# A minibinder against a cyanovirin-N domain-containing protein

A cysteine, set in a strand between an alanine and a threonine, marked a site on a cyanovirin-N domain-containing protein from unclassified Betaproteobacteria.

The target sequence: MSNSLKISILSAIMLQIPCGHATDTNCKLTVNGGIGMNGACTFNAETGEFSDGLLKTACRSGMAECHPDDLEVIRGGVFGHIVAKDGTWEFCWNNGGYTEINECFEGLRREYSCWLKPHKVVFCVDQ

The starting minibinder: MSKEEVQKFIESTAEKLSTGEISSSEEAMSALKELEYYQKFADLEQRKQILELMLKALEILKAN

Computed backbone of the complex, before any changes:
Amino acid sequence: MSNSLKISILSAIMLQIPCGHATDTNCKLTVNGGIGMNGACTFNAETGEFSDGLLKTACRSGMAECHPDDLEVIRGGVFGHIVAKDGTWEFCWNNGGYTEINECFEGLRREYSCWLKPHKVVFCVDQ
Amino acid sequence: MSKEEVQKFIESTAEKLSTGEISSSEEAMSALKELEYYQKFADLEQRKQILELMLKALEILKAN
């Protein structure tokens, strides 16, 4: 669904640029020396959002016992974002097994198709 | 596992869901587990198809 917060016929023709679409590519991610991603992924160059696209069924309520009505399909793999912040880059991710983003690193530098913070994060996206 | 093998699995599962061969809670849960397994070998277009099938299997599970 396009973002249409301020649509007029004239403006809509020229300026309906939604957030960019994620593209299918390959990602490599290492965090604290451990492999987080190595293979097919989606990456949205405009928002910085990434995902390995893996899914799982999980309980919406977070409860140990889950009624079928509370089951949903959610992202079950690795996801997060890389965004510009204060002249450097901020990397945030779900720490591999969590249902939400819960760890961030600041101060990454970009080198070509990769973002790095030595000994902390290396994130690369194939062009 | 090849993309062709994954595609055959996707198509077979879609057919079973549409014809009612997968209709019980147990069958729906089994399909969900298989979909989670096969997605690891799928490309991103195939993963979109797998998502659609997972949602259909969840509907069956909730209907029971």

The structures, and the outcome of every swap for binding, were predicted computationally rather than measured. Each mutant was compared with the incumbent, the best design so far.

## L44M

Binder Leu44, in helix 3, became methionine; its contacts were unknown because the starting design could not be placed reliably. The mutant's affinity was estimated to be higher, and it became the incumbent. Met44 lay against target Asp24, Ala40, Cys41 and Thr42, a patch that probably suited a flexible, unbranched chain.

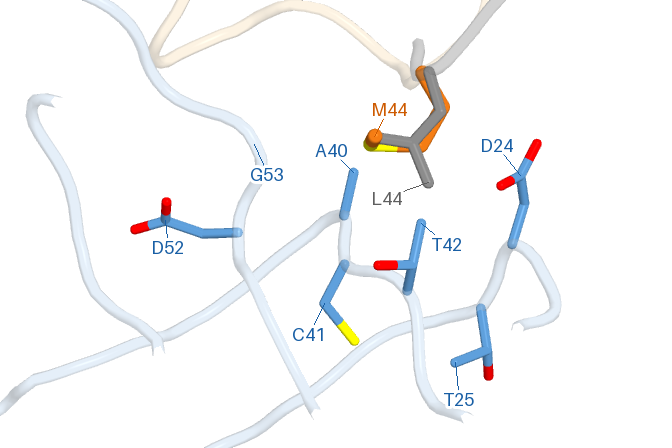
L44M near target Asp24, Ala40, Cys41 and Thr42, with the old side chain gray, the new orange and target residues blue. Dashes in these pictures mark polar contacts in a single prediction; the discussion ignores those that don't recur across predictions.

## M44Q

Binder Met44, on that patch, was swapped for glutamine. In the model, this seemed to leave complex formation unaffected, and methionine stayed. Gln44 touched only target Asp24, and binder Glu36 lost a hydrogen bond to target Thr57, at no evident cost.

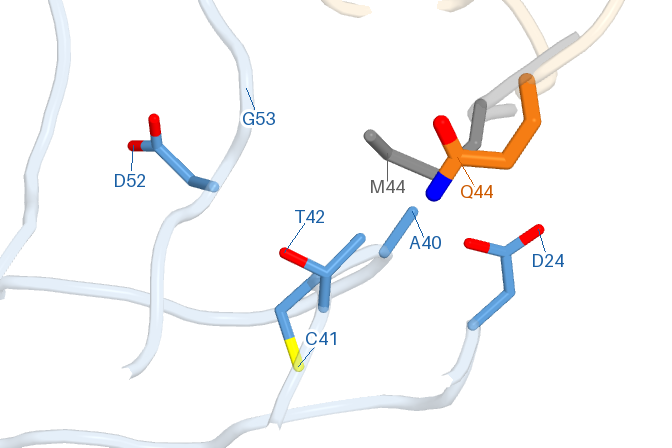
M44Q beside target Asp24, Ala40, Cys41 and Thr42.

## E45S

Binder Glu45, in helix 3 without a lasting target contact, became serine. The swap was expected to tighten binding and was kept. Ser45 grazed target Asp24, while binder Met44 reached target Asp52. Removing a negative charge near these aspartates may have eased repulsion.

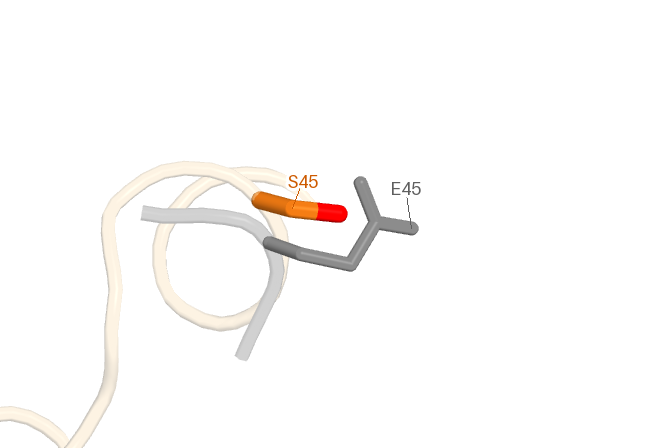
E45S, with no target residue close enough to be drawn.

## Q39F

Phenylalanine replaced binder Gln39 of helix 2, which rested on target Leu54 and Leu55 and hydrogen-bonded to the latter's backbone. Predicted affinity came out far behind the incumbent's, and the swap was dropped. No reliable complex emerged, plausibly because the bulky ring could not supply the amide's hydrogen bond.

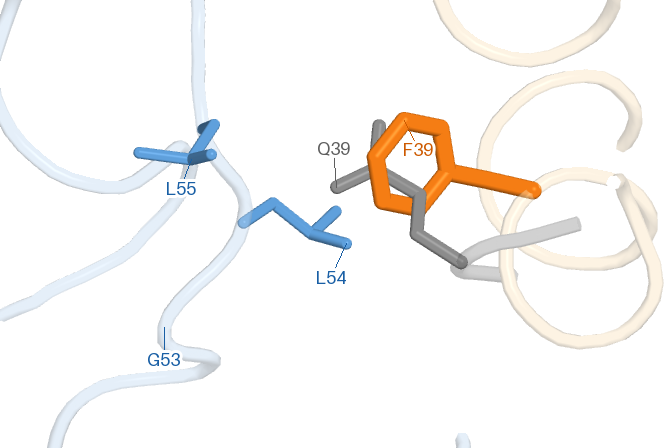
Q39F beside target Gly53, Leu54 and Leu55.

## K40R

Binder Lys40, in helix 2, only brushed target Leu54 before its swap to arginine. Binding was predicted to be unchanged, so lysine remained. Arg40 made the same glancing contact, suggesting a peripheral position.

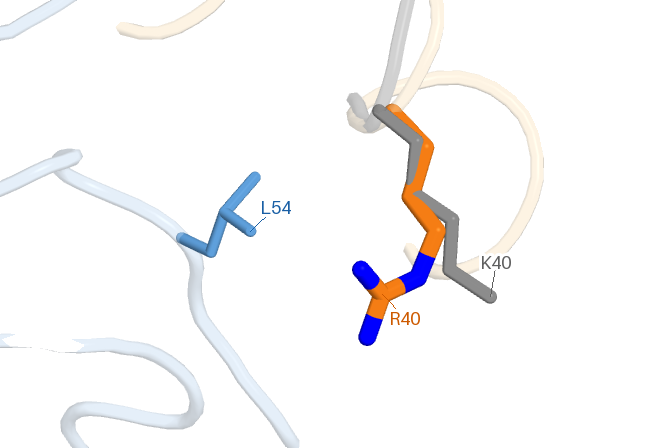
K40R near target Leu54.

## L58F

Binder Leu58, which met target Leu71 and Glu72 from helix 3, became phenylalanine. Affinity was estimated to be lower than the incumbent's, and leucine was retained. The mutant could not be positioned with confidence; perhaps the ring fitted this surface poorly.

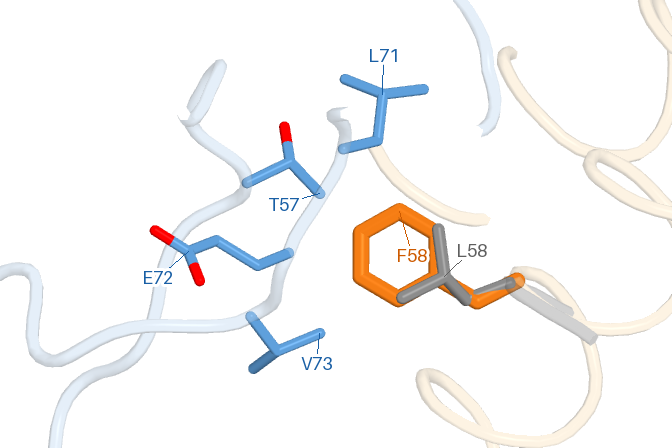
L58F among target Thr57, Leu71, Glu72 and Val73.

## E36Y

Tyrosine replaced binder Glu36 of helix 2, which lay along target Lys56 and hydrogen-bonded to the backbone and side chain of target Thr57. As modelled, E36Y seemed to disfavor complex formation strongly and was discarded. No dependable pose remained, probably because tyrosine could not reproduce the carboxylate's hydrogen bonds.

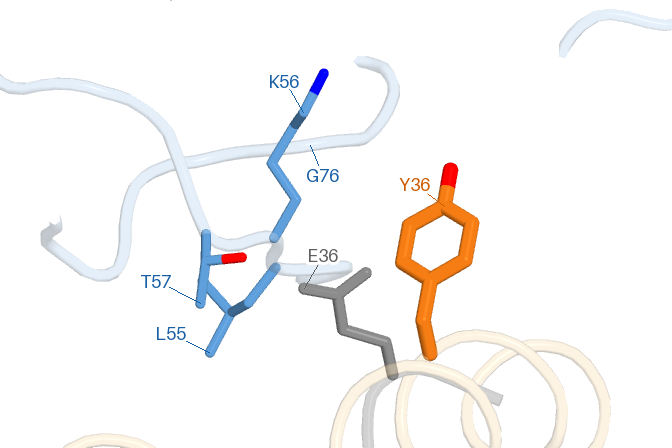
E36Y near target Leu55, Lys56 and Thr57.

## L51G

Binder Leu51, pressed against target Leu55 from helix 3, became glycine. This was expected to make binding much tighter, and the mutant became the incumbent. Gly51 scarcely reached target Leu55, while binder Leu58 gained contact with target Val73. Glycine usually destabilizes helices, but removing the side chain here may have let the helix sit closer.

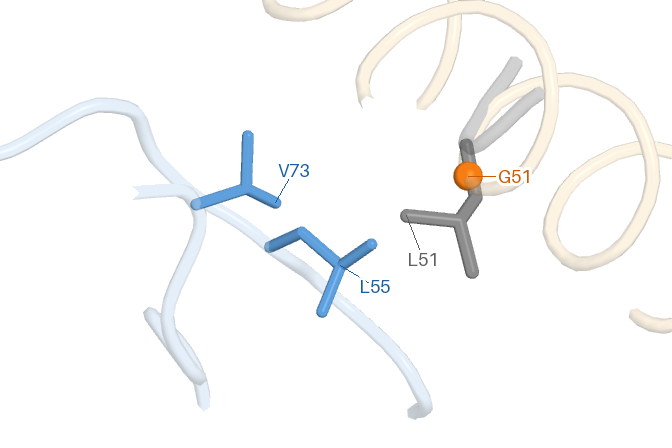
L51G with target Leu55 and Val73.

## L58N

Asparagine replaced binder Leu58, which now touched target Leu71, Glu72 and Val73. Computed affinity came out behind, and the incumbent stood. Asn58 kept only the Val73 contact, and binder Gln39 stopped packing against target Leu55. Together with L58F, this suggested a need for both leucine's shape and its hydrophobicity.

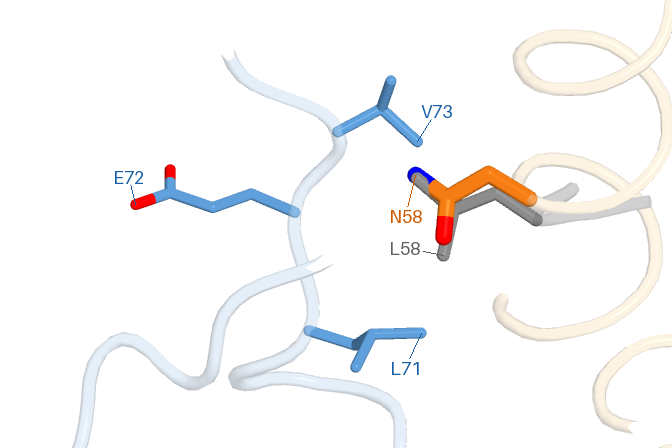
L58N beside target Leu71, Glu72 and Val73.

## E36F

Binder Glu36, against target Lys56 and bonded to the target's Thr57 backbone, became phenylalanine. The swap was predicted to leave a far poorer binder and was rejected. Phe36 still met Lys56 but lacked the hydrogen bond, a likely anchor. Binder Arg47 also lost its bond to the backbone of target Ala40, and binder Met54 and Leu58 parted from target Lys56 and Val73, respectively.

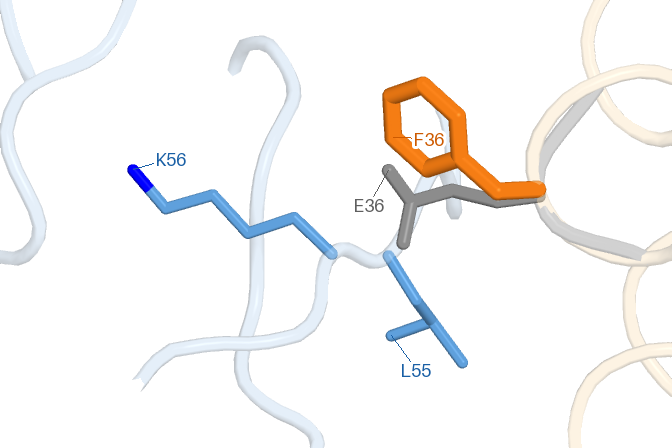
E36F near target Leu55 and Lys56, with the old binder laid onto the new pose.

## K48R

Binder Lys48, in helix 3 and salt-bridged to target Asp24, became arginine. Affinity was estimated to exceed the incumbent's, and the swap was carried forward. Arg48 formed the same bridge, so the contacts did not explain the gain, although a guanidinium group may have paired better with the carboxylate.

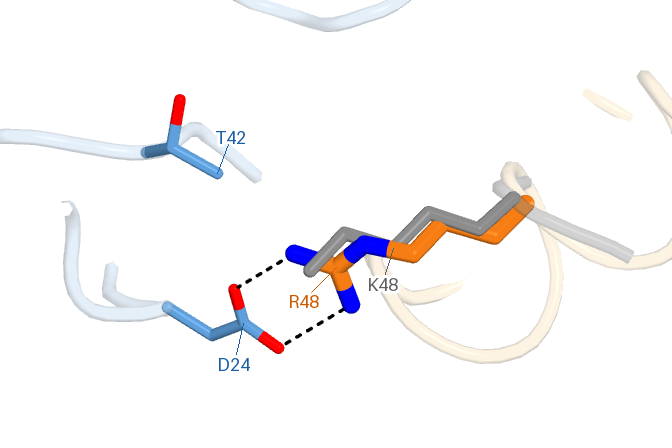
K48R with target Asp24 and Thr42.

## M44L

Binder Met44, touching target Asp24, Ala40, Cys41, Thr42 and Asp52, was returned to leucine. In the calculation, this seemed to disfavor complex formation greatly, so methionine stayed. Leu44 missed Asp52, and binder Arg47 lost its hydrogen bond to the target's Ala40 backbone. The shorter, branched chain probably fitted less well.

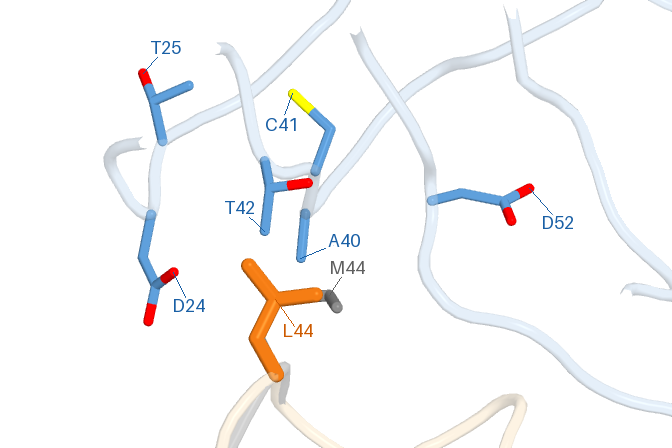
M44L near target Asp24, Cys41 and Asp52, with the old binder laid onto the new pose.

## L61Y

Tyrosine replaced binder Leu61 of helix 3, which rested on target Pro68 and Leu71. Binding was expected to be no different, and the incumbent held. Tyr61 kept both contacts, suggesting room for a ring. Binder Leu32 gained packing against target Thr57, while binder Lys62 traded contact with target Asp69 for a bond to the target's Pro68 backbone.

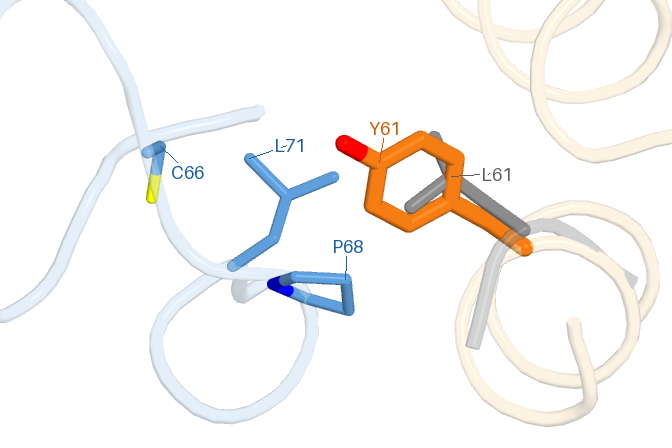
L61Y beside target Cys66, Pro68 and Leu71.

## G51V

Binder Gly51, just within reach of target Leu55, became valine. Predicted affinity came out behind, and glycine was retained. Val51 packed against that leucine, but despite some new contacts elsewhere, binder Leu55 left target Val73 and binder Lys62 lost its packing against target Pro68 and Asp69. Like the original leucine, valine may have acted as a wedge.

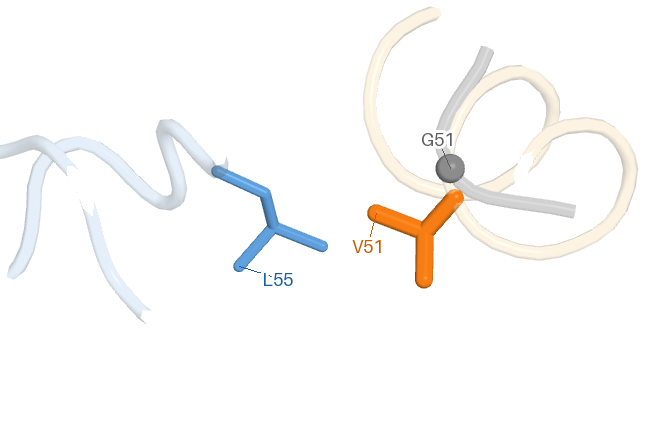
G51V with target Leu55.

## M44Q in a later background

Glutamine again replaced binder Met44, whose patch now included target Asp52. This time a poorer binder was predicted, and the swap was dropped. Gln44 kept the other contacts and hydrogen-bonded to the Asp52 backbone; binder Leu32 met target Thr57, while binder Leu61 left target Pro68. A polar amide may have become costlier to bury as the interface changed.

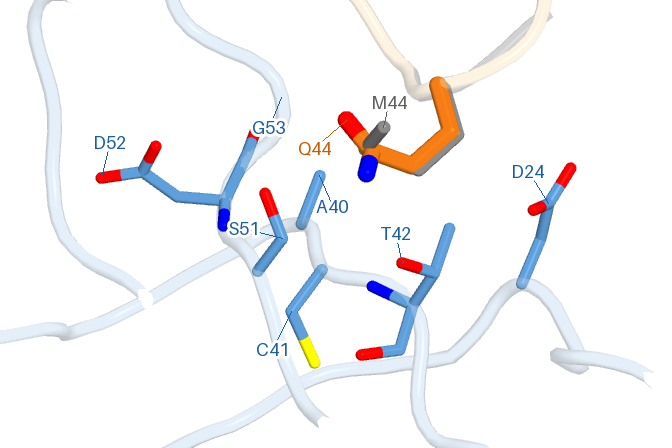
M44Q among target Asp24, Ala40, Cys41, Thr42 and Asp52.

## L32E

Binder Leu32, which skimmed target Thr57 from helix 2, became glutamate. Affinity was estimated to be close to the incumbent's, so leucine stayed. Glu32 touched and hydrogen-bonded to Thr57, but binder Glu36 lost its bond to that side chain, and binder Leu61 left target Pro68 and Leu71. Gains and losses may have cancelled.

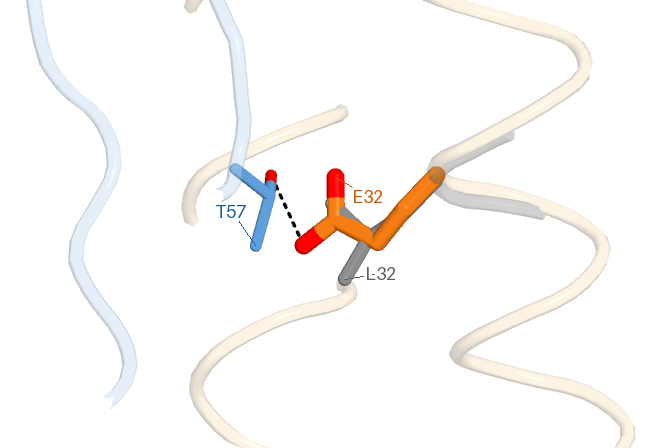
L32E beside target Thr57.

## L61V

Binder Leu61, on target Pro68 and Leu71, was shortened to valine. Modelled complex formation seemed unaffected, and the swap was not adopted. Val61 reached only Leu71, while binder Lys62 exchanged packing against target Pro68 and Asp69 for hydrogen bonds to their backbones, possibly in compensation.

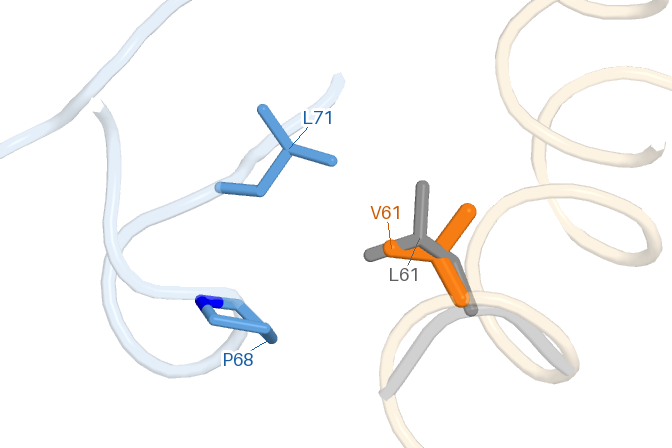
L61V with target Pro68 and Leu71.

## L55W

Tryptophan replaced binder Leu55, which touched target Val73 from helix 3. The swap was expected to make no difference to binding and was set aside. Trp55 also met only Val73, its extra surface apparently unused.

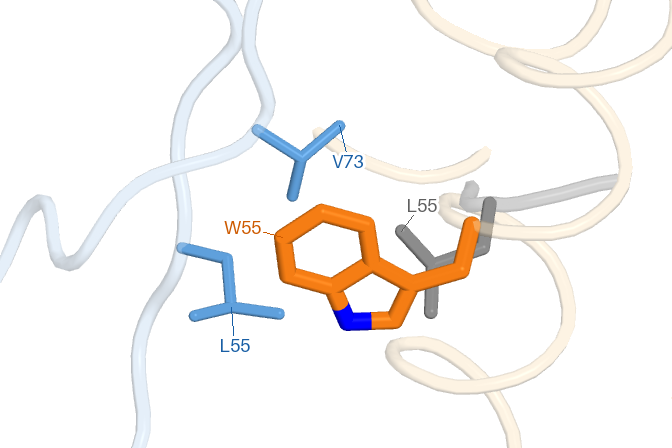
Binder L55W near target Leu55 and Val73.

## What the target asked of a binder

The best design overall was L44M+E45S+K48R+L51G, predicted to bind far better than the start, with a confidently modelled interface.

Its sequence: MSKEEVQKFIESTAEKLSTGEISSSEEAMSALKELEYYQKFADMSQRRQIGELMLKALEILKAN

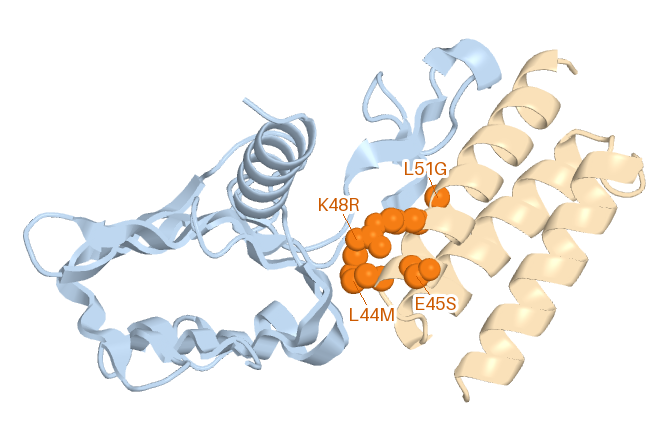
The final complex, with the target pale blue, the binder pale orange and side chains differing from the start as orange spheres.

On binder helix 2, the predictions favored polar side chains able to bond to a target strand: Glu36 to the backbone of target Thr57, and Gln39 to that of target Leu55. On helix 3, they favored a flexible Met44 over the patch around target Cys41, a small neutral Ser45, Arg48 paired with target Asp24, glycine at 51, and an aliphatic Leu58 against target Leu71 and Glu72.

Binder Arg47 bonded to the backbones of target Ala40 and Asp52, binder Met54 covered target Leu55, Lys56 and Val73, and binder Lys62 bonded to the target's Leu71 backbone despite the like charge of target Arg60 nearby; none was varied. Binder positions 32, 40, 55 and 61 tolerated the swaps tried. The predictions argued against aromatic rings at binder positions 36, 39 and 58, asparagine at 58, leucine or, in the later background, glutamine at 44, glutamate at 45, and bulk at 51.